Target, a YCII-related domain-containing protein from Mycoplasmatota: MKTFIYQLKLDPRLYDNHAWTDEGKKAVECHYIRLKEDFEKGIIIHVGRTEDPTYDGFGIVVFNALSIEEAKAYMLDDPAVKGGQMTAKVFPYKQAFHQ

Starting antibody Fv: VH: EVKLVESGEGLVKPGGSLKLSCAASGFTFSDYYMSWVRQTPEKRLDWVAYIRGAPGLSYYADTVKGRFTISRDNARNTLYLQMSSLKSEDTAMYYCTRQNVEDDQLVMDVWGTGTTVTVSS VL: DIVMTQSQKFMSTSVGDRVSVTCKASQNVNNYLAWYQQKSGQSPKVVIYSISNRFSGVPDRFTGSGSGTDFTLTISNVQSEDLAEYFCHQDYGTPRTFGGGTKLEIK

Computed backbone of the complex, before any changes:
């Protein structure tokens, strides 16, 4: 088992509150629920996001997978990525220090 | 050659159990999500379940949740479907499939030959 | 569940013709739309993914089009080996779902 991170960026258009749709809000809600459930199952090590209200903000998902290919499949299955509210990139990741 | 071969066909009575296997070859099995898709006698395709390469995460169609268990043995390159509390509507040809990333989209790019499950009194 | 509807259960055509198979999703599936071909006695295989991308080895006469909820698989210059059933499939929502199929018959 190896550690990976995927970084999430909100689509720049969604920093305008008028650009949100009900479908988009639901996709982000499903994204949150999925991450919470997978964290509770021990698959995810850490989920967080910046609290910066600007488009410099980002989120992260630190998780375990067997390979980069398997990790990429997990990222691509994210409801907010599929819905287009967020873009994402996955990387091999080393946890140097953690509590 | 990438190849998937199902086995475990059977005729069972309602309430019975059956375990299907899928032998994989020609690729690094643990790198791929695997799934089961079934085809009813009416030729309708129903997605049943998927499992990631790493253990601990699987998802089921509501119609089979609590009755079917998808699992894998990465050392043996084998996917399984344990079926219990079988119903007549579970009668189908069961295919295992490989999920591959094509241009950032998951695609069922390899299908097995299928194995038949018949549930009748 | 996202319902995928293929309104034509059967279509008949001749070699050399152009035929279009349609698929309608009950909600927006973005570009998570694929087409599967199943010949008699065989397992399905993917021919189109992401609405319009041909899978490796699929002839140029297969084209996919559409957006959002309305999708079309077009086969130009139909050949006898195109005799099959065609299914649309969405991988946007959970559960993943297939259309009911369209059987293409070739005279």
């Amino acid at each position: 088992m190896k550690t990976f991170i995927y970084q999430l960026k909100l689509d720049p258009r969604l920093y305008d509150n008028h650009a949100w749709t009900d479908e988009g809000k639901k996709a982000v809600e499903c994204h949150y629920i999925r991450l919470k459930e997978d964290f509770e199952k021990g698959i995810i090590i850490h989920v967080g996001r910046t609290e910066d209200p600007t488009y410099d903000g980002f989120g992260i998902v630190v998780f375990n997978a067997l390979s980069i290919e398997e990790a990429k499949a997990y990222m691509l299955d994210d409801p907010a990525v599929k819905g287009g509210q967020m873009t994402a990139k996955v990387f091999p990741y080393k946890q140097a220090f953690h509590q | 050659e990438v190849k998937l071969v199902e086995s475990g066909e059977g005729l069972v009575k309602p309430g019975g159990s059956l375990k299907l296997s899928c032998a994989a070859s020609g690729f690094t099995f643990s790198d791929y999500y695997m799934s089961w898709v079934r085809q009813t006698p009416e030729k309708r395709l129903d997605w049943v379940a998927y499992i990631r390469g790493a253990p601990g995460l699987s998802y089921y169609a509501d119609t089979v949740k609590g009755r079917f268990t998808i699992s894998r043995d990465n050392a043996r390159n084998t996917l399984y479907l344990q079926m219990s509390s079988l119903k007549s509507e579970d009668t189908a040809m069961y295919y295992c499939t490989r999920q591959n990333v094509e241009d950032d989209q998951l695609v069922m790019d390899v299908w097995g030959t299928g194995t038949t499950v018949t549930v009748s009194s | 569940d996202i319902v995928m509807t293929q309104s034509q259960k059967f279509m008949s055509t001749s070699v050399g013709d152009r035929v279009s198979v349609t698929c309608k999703a009950s909600q927006n599936v973005n570009n998570y739309l694929a087409w599967y071909q199943q010949k008699s006695g065989q397992s399905p295989k993917v021919v189109i993914y992401s609405i319009s991308n041909r899978f490796s080895g699929v002839p140029d006469r297969f084209t996919g089009s559409g957006s959002g909820t309305d999708f079309t698989l077009t086969i130009s210059n139909v050949q006898s080996e195109d005799l099959a059933e065609y299914f649309c499939h969405q991988d946007y929502g959970t559960p993943r779902t297939f259309g009911g199929g369209t059987k293409l018959e070739i005279k």

The site centers on the target's helical residues E69 to D77 and V81 to G83, flanked by strand residues F63 to A65 and loop residues M1, I43, L66 and S67. Binder residues carry H: (heavy) or L: (light), target residues have no prefix, and numbering is sequential along each chain. All structures and binding effects here are computed, not measured.

Trial 1. L:Y32 and L:Y92 lie against K82, the latter also against G83, and L:R96 forms a salt bridge with D77. Are L:Y32F, L:Y92T and L:R96T together expected to enhance or reduce affinity?

Result: Expected to reduce it greatly. No reliable pose emerges. Losing a salt bridge and part of the aromatic cover around K82 is a plausible cause.

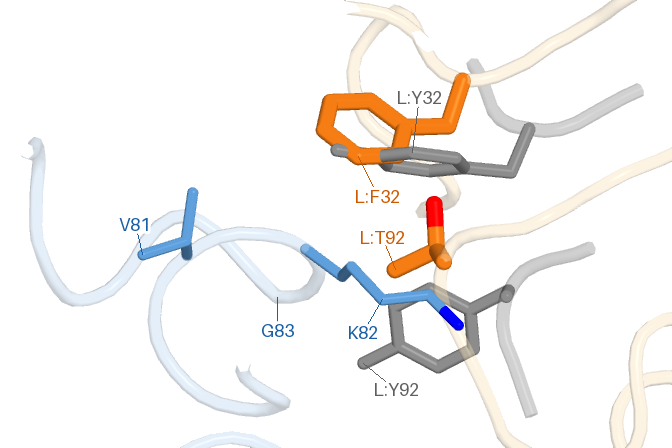
L:Y92T and L:Y32F near V81, K82 and G83, with old side chains gray, new ones orange and target residues blue. Only one of the repeated predictions is pictured each time, with dashes for its possible hydrogen bonds; the text follows the consensus of the predictions, so the two can differ.

Trial 2. H:Y33 rests on A73, H:L106 on A73 and D77, and the H:G53 backbone hydrogen-bonds to E70. Could you advise whether H:Y33R, H:G53Q and H:L106W weaken or strengthen the predicted grip?

Result: They weaken it sharply, and the model cannot place the binder with confidence. Added bulk may crowd the helix, especially where glycine had no side chain.

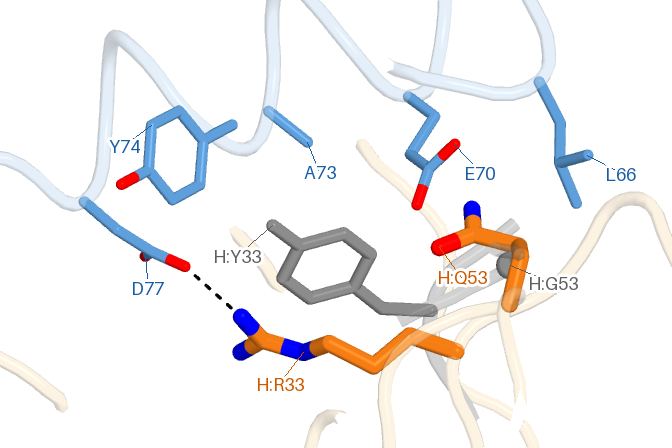
H:Y33R and H:G53Q near E70, A73, Y74 and D77.

Trial 3. H:D31 hydrogen-bonds to S67 and touches E69, H:G53 bonds to E70, and H:V101 meets L76. Which better describes the H:D31R, H:G53T, H:V101A variant: a stronger predicted binder than the best design so far, or a weaker one?

Result: A much weaker one, with an uncertain pose. Arginine might suit the nearby glutamates, but any benefit could be outweighed by a branched side chain at H:53 or reduced cover for L76.

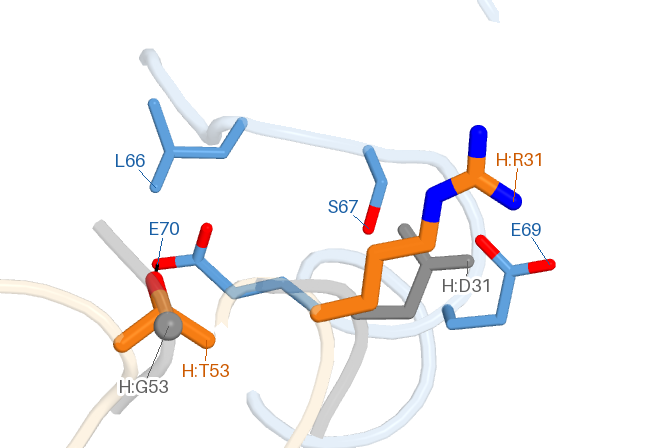
H:D31R and H:G53T near L66, S67, E69 and E70.

Trial 4. L:Y32 and L:Y92 flank K82, which L:D91 holds by a salt bridge and a backbone hydrogen bond. Are L:Y32D, L:D91E and L:Y92S expected to enhance or reduce affinity?

Result: Expected to reduce it greatly, leaving no dependable pose. Extra negative charge apparently cannot replace the rings and the short aspartate fitted around this lysine.

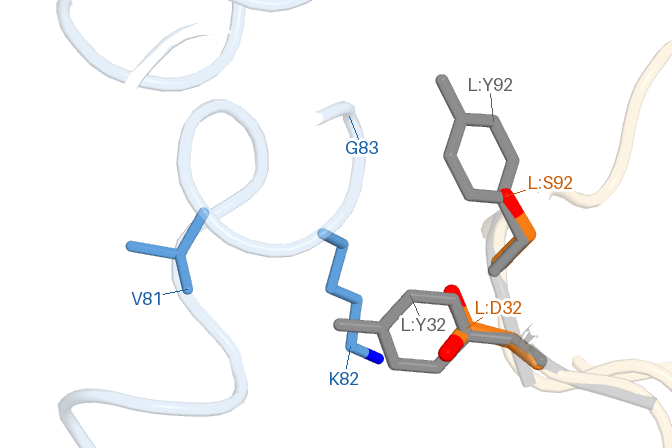
L:Y92S and L:Y32D laid onto the earlier design's pose, near V81, K82 and G83.

Trial 5. H:Y50 hydrogen-bonds to D77, while H:A54 touches M1 and L66 and bonds to E70 through its backbone. Do H:Y50R and H:A54L weaken or strengthen the predicted grip?

Result: They strengthen it, and both are carried forward. H:R50 forms a salt bridge with D77, H:L54 additionally reaches I43 and N64, and H:R52 now leans on Y74. Charge pairing and fuller packing could each contribute.

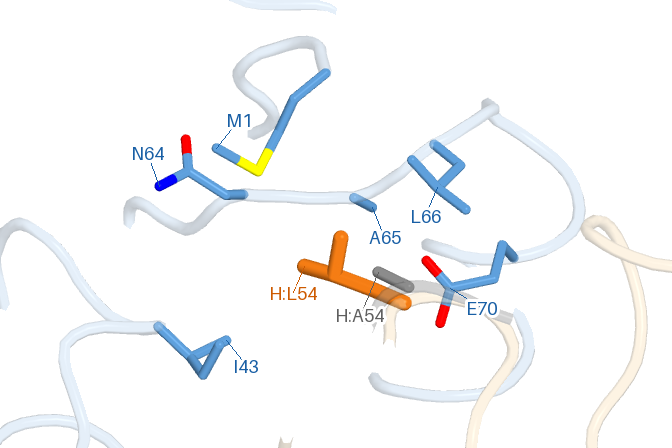
H:A54L among M1, I43, N64, A65, L66 and E70.

Trial 6. H:R52 pairs with E70, bonds to the N64 backbone and touches Y74. L:N28 grazes E23, and L:Y92 covers K82 and G83. Do H:R52M, L:N28H and L:Y92K make a stronger or weaker predicted binder?

Result: A much weaker one. Methionine touches E70 and Y74 but cannot supply arginine's polar bonds, L:H28 still grazes E23, and L:K92 makes only faint contact. The losses at H:52 and L:92 probably outweigh a new hydrogen bond from H:Y59 to D38.

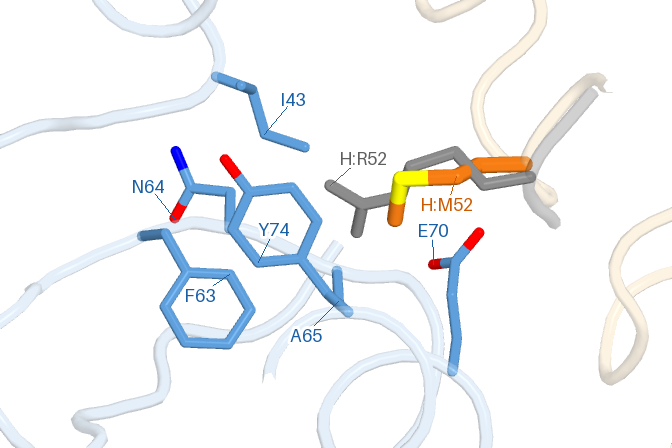
H:R52M near N64, E70 and Y74.

Trial 7. H:R50 pairs with D77, H:G53 bonds to E70, and L:Y92 lies over K82 and G83. Are H:R50S, H:G53L and L:Y92V expected to enhance or reduce affinity?

Result: Expected to reduce it greatly, with no trustworthy pose. Serine cannot form the salt bridge, leucine may crowd H:53, and valine offers less surface than tyrosine.

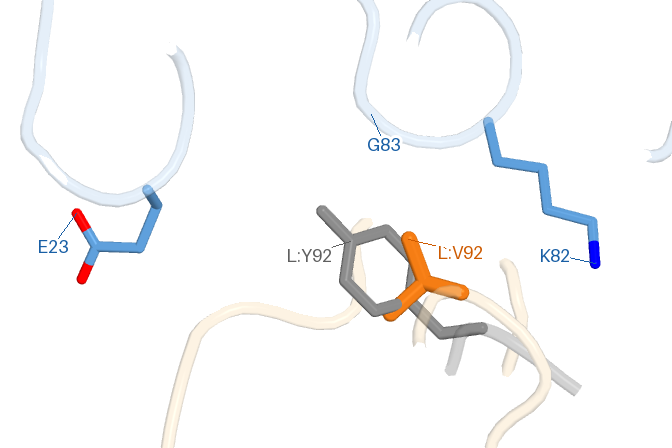
L:Y92V near E23, K82 and G83.

Trial 8. H:D31 bonds to S67, H:R52 engages N64, E70 and Y74, and L:Y92 covers K82 and G83. Do H:D31S, H:R52T and L:Y92F weaken or strengthen the predicted grip?

Result: They weaken it. Phenylalanine preserves the tyrosine's contacts, but H:S31 and H:T52 only brush the target. Their lost polar bonds are the likelier cause, despite new hydrogen bonds from H:Y33 and H:Y59.

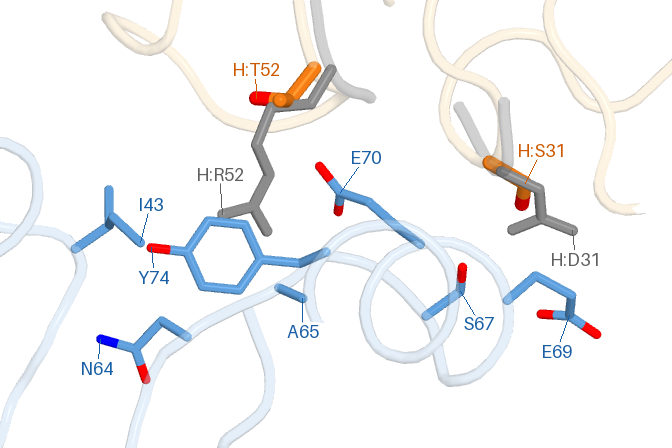
H:R52T and H:D31S near N64, S67, E69, E70 and Y74.

Trial 9. H:Y33 touches A73, H:V101 meets A73 and L76, and L:R96 pairs with D77. Do H:Y33V, H:V101T and L:R96S make a stronger or weaker predicted binder?

Result: A weaker one. H:V33 and H:T101 make only slight contact, L:S96 makes nothing lasting, and H:R52, H:G53 and H:L54 lose hydrogen bonds. Thinner nonpolar packing and the missing salt bridge may loosen the wider interface.

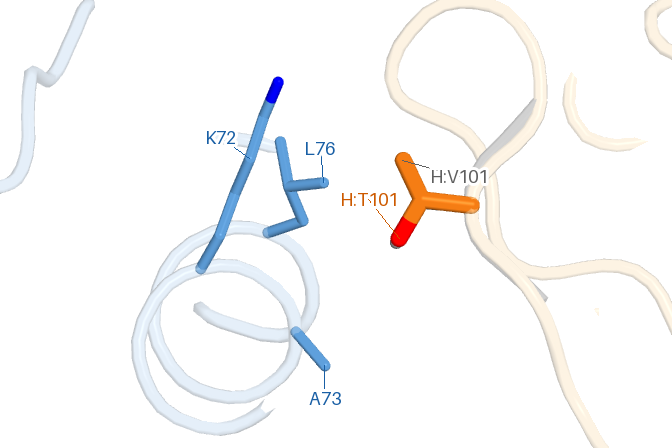
H:V101T near K72, A73 and L76.

Trial 10. H:D31 contacts S67 and E69, H:L54 lies among M1, I43, N64 and L66 while bonding to E70, and H:L57 meets D38, K41 and I43. Are H:D31S, H:L54I and H:L57Y expected to enhance or reduce affinity?

Result: Expected to reduce it. Serine keeps the S67 bond, and tyrosine bonds to the K41 and I43 backbones, but the E69 and D38 contacts go. H:I54 also loses the E70 bond, perhaps because branching near the backbone shifts the loop.

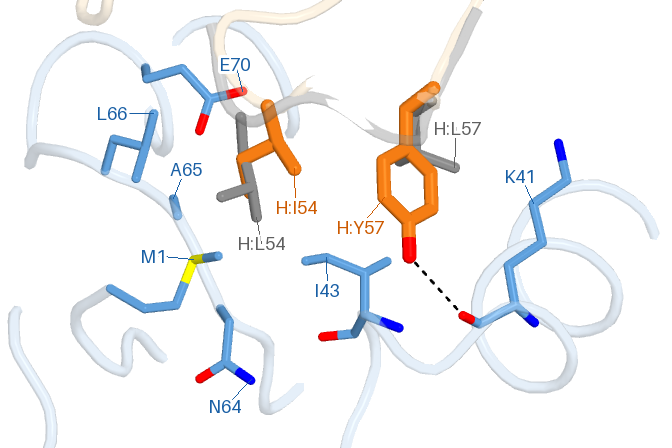
H:L54I and H:L57Y near M1, K41, I43, L66 and E70.

Trial 11. H:D31 bonds to S67, H:L57 touches D38, K41 and I43, and L:Y32 rests on K82. Do H:D31Y, H:L57G and L:Y32W weaken or strengthen the predicted grip?

Result: They weaken it. Tryptophan adds contact with L76 and a bond to the K82 backbone. However, H:Y31 touches S67 without bonding, H:G57 scarcely reaches I43, and H:L54 leaves I43. These heavy-chain losses may mask a useful light-chain edit.

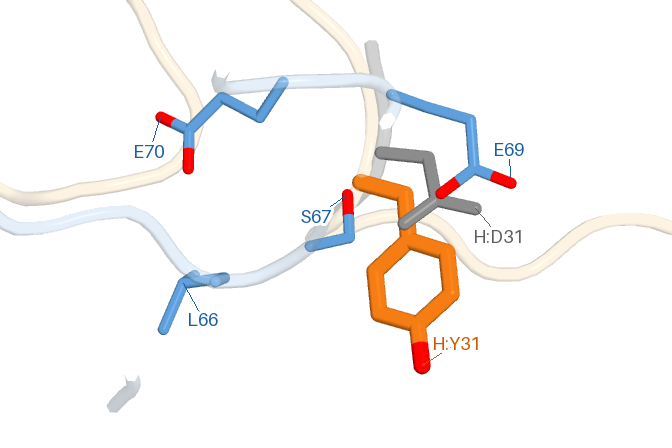
H:D31Y near L66, S67, E69 and E70.

Trial 12. H:G53 and H:L54 bond to E70, the leucine also meeting M1, I43, N64 and L66, while H:Y59 skims D38 and Y74. Do H:G53S, H:L54F and H:Y59N make a stronger or weaker predicted binder?

Result: A weaker one. Serine fits against L66 and E70 and both backbone bonds survive, but phenylalanine loses N64 and L66, and H:N59 holds no contact. A rigid ring may suit this patch poorly.

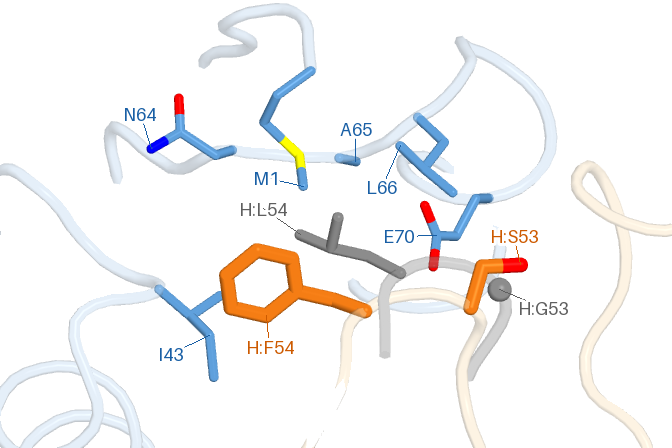
H:L54F and H:G53S near M1, I43, N64, L66 and E70.

Trial 13. H:D31 bonds to S67, H:G53 to E70, and L:D91 pairs with K82. Are H:D31H, H:G53H and L:D91Y expected to enhance or reduce affinity?

Result: Expected to reduce it greatly, and the pose becomes unreliable. K82 loses its acidic partner, and histidine may be too large for H:53, where only glycine and serine have given a usable pose.

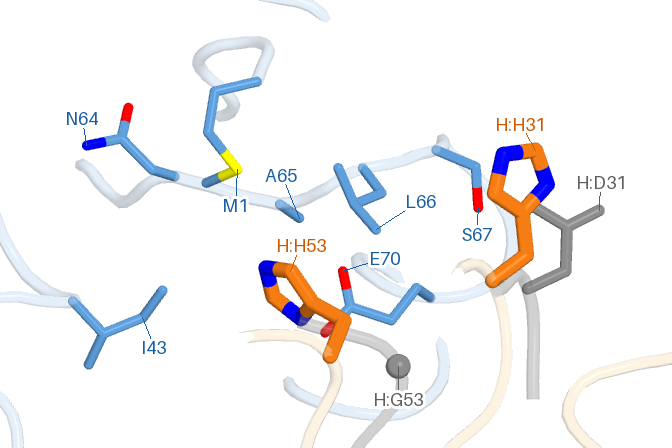
H:G53H and H:D31H near L66, S67 and E70.

Trial 14. H:D31 bonds to S67, H:R52 to N64 and E70, and L:Y92 covers K82 and G83. Do H:D31P, H:R52Q and L:Y92L weaken or strengthen the predicted grip?

Result: They weaken it sharply. Proline loses the S67 bond, glutamine retains only the Y74 contact, and leucine only K82. New backbone bonds elsewhere apparently cannot replace these anchors.

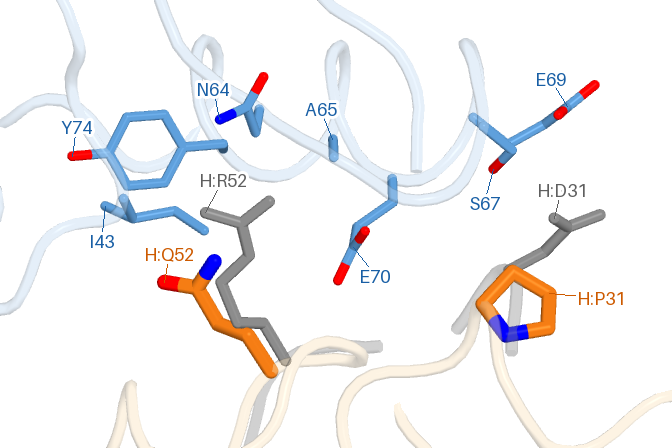
H:R52Q and H:D31P near N64, S67, E70 and Y74.

Trial 15. H:L54 touches M1, I43, N64 and L66, H:Q99 has no lasting target contact, and H:V101 meets A73 and L76. Do H:L54A, H:Q99H and H:V101I make a stronger or weaker predicted binder?

Result: A stronger one, and all three are carried forward. Isoleucine extends the packing to K72, a plausible source of the gain, while H:H99 stays off the target. Alanine gives up I43 and N64 but keeps M1, L66 and the E70 bond. Leucine is thus dispensable here, which suggests, without proving, that H:Y50R mattered more in trial 5.

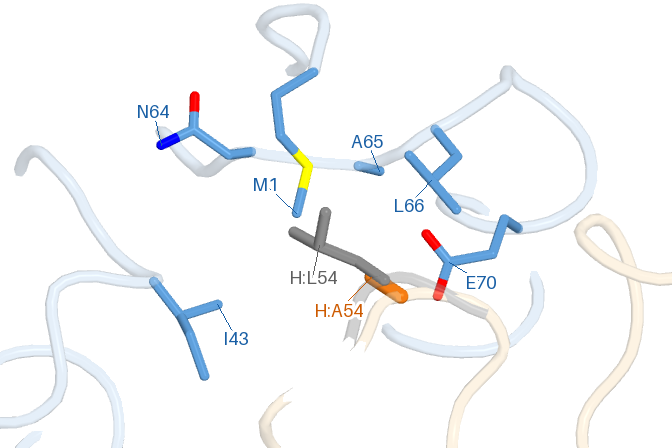
H:L54A among M1, I43, N64, L66 and E70.

Trial 16. H:Y32 has no stable target contact, H:Y33 rests on A73, and H:Y59 skims R34 and D77. Are H:Y32H, H:Y33L and H:Y59R expected to enhance or reduce affinity?

Result: Expected to enhance it, and all three are kept. Leucine maintains the A73 contact, H:H32 stays off the target, and H:P55 now meets M1. H:R59 sits near the likewise positive R34 and K41, so the contacts do not readily explain the gain.

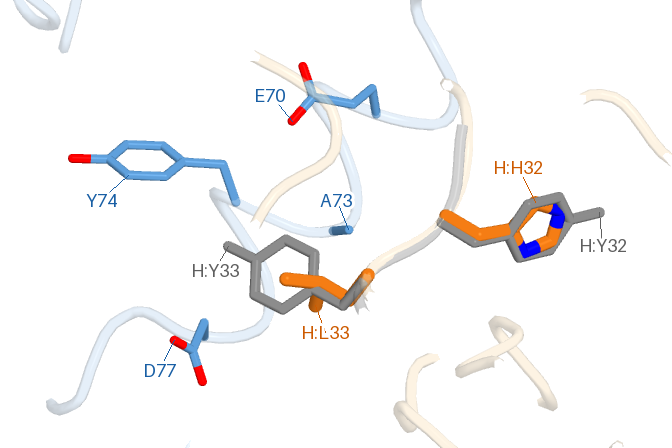
H:Y33L and H:Y32H near E70, A73, Y74 and D77.

Trial 17. H:S30 brushes L66 and E70, while H:D31 bonds to S67 beside E69. Do H:S30E and H:D31L weaken or strengthen the predicted grip?

Result: They weaken it sharply. Glutamate rests on L66, but leucine loses the S67 bond and the E69 contact. That loss, and another negative charge near E70, could both be responsible.

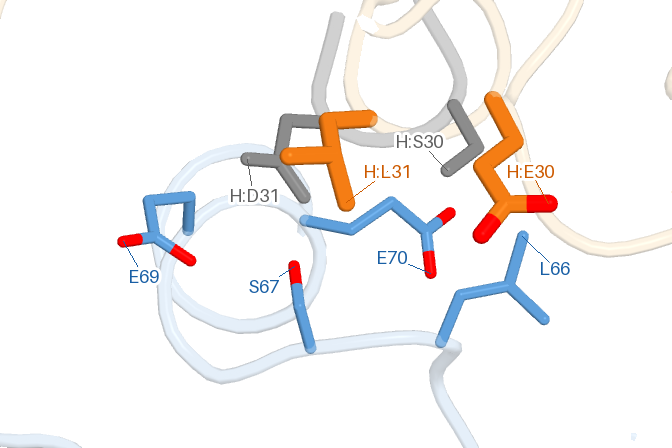
H:D31L and H:S30E near L66, S67, E69 and E70.

The best design overall comes from trial 16. It carries H:Y32H, H:Y33L, H:Y50R, H:Y59R, H:Q99H and H:V101I, has a confidently modelled interface, and is predicted to bind far better than the start.

Final design: VH: EVKLVESGEGLVKPGGSLKLSCAASGFTFSDHLMSWVRQTPEKRLDWVARIRGAPGLSRYADTVKGRFTISRDNARNTLYLQMSSLKSEDTAMYYCTRHNIEDDQLVMDVWGTGTTVTVSS VL: DIVMTQSQKFMSTSVGDRVSVTCKASQNVNNYLAWYQQKSGQSPKVVIYSISNRFSGVPDRFTGSGSGTDFTLTISNVQSEDLAEYFCHQDYGTPRTFGGGTKLEIK

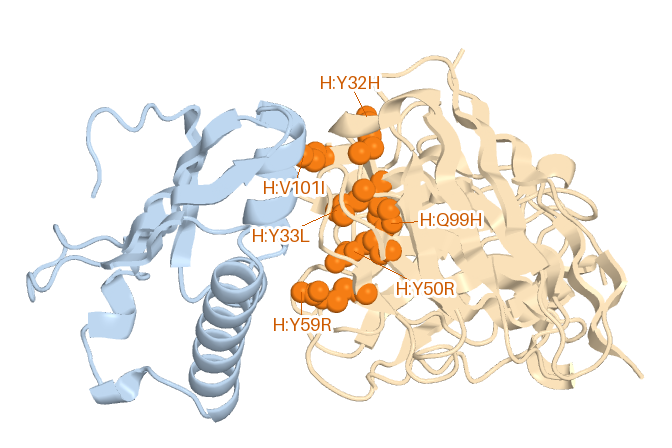
The whole final complex, target pale blue and binder pale orange, with side chains that differ from the start as orange spheres.

The predictions favor matched charges around the target's helical face: H:R52 for E70 and the N64 backbone, H:R50 for D77, H:D104 for K72 and L:D91 for K82. They also favor H:D31 bonding to S67, despite nearby E69. Nonpolar side chains suit the rest of that face, with H:L33 and H:L106 on A73, H:I101 across K72, A73 and L76, and H:L57 on I43 and Y74. Aromatic rings at L:32 and L:92 cover K82, and L:N30 bonds to the K82 and G83 backbones. Glycine at H:53 keeps a backbone bond to E70, and alanine suffices at H:54.

Since the edits came in groups, individual effects remain inferences. The predictions nonetheless argue against bulk at H:53, replacing H:D31, H:R52 or L:R96, stripping the rings or acid from around K82, and giving up established polar bonds for extra contacts elsewhere.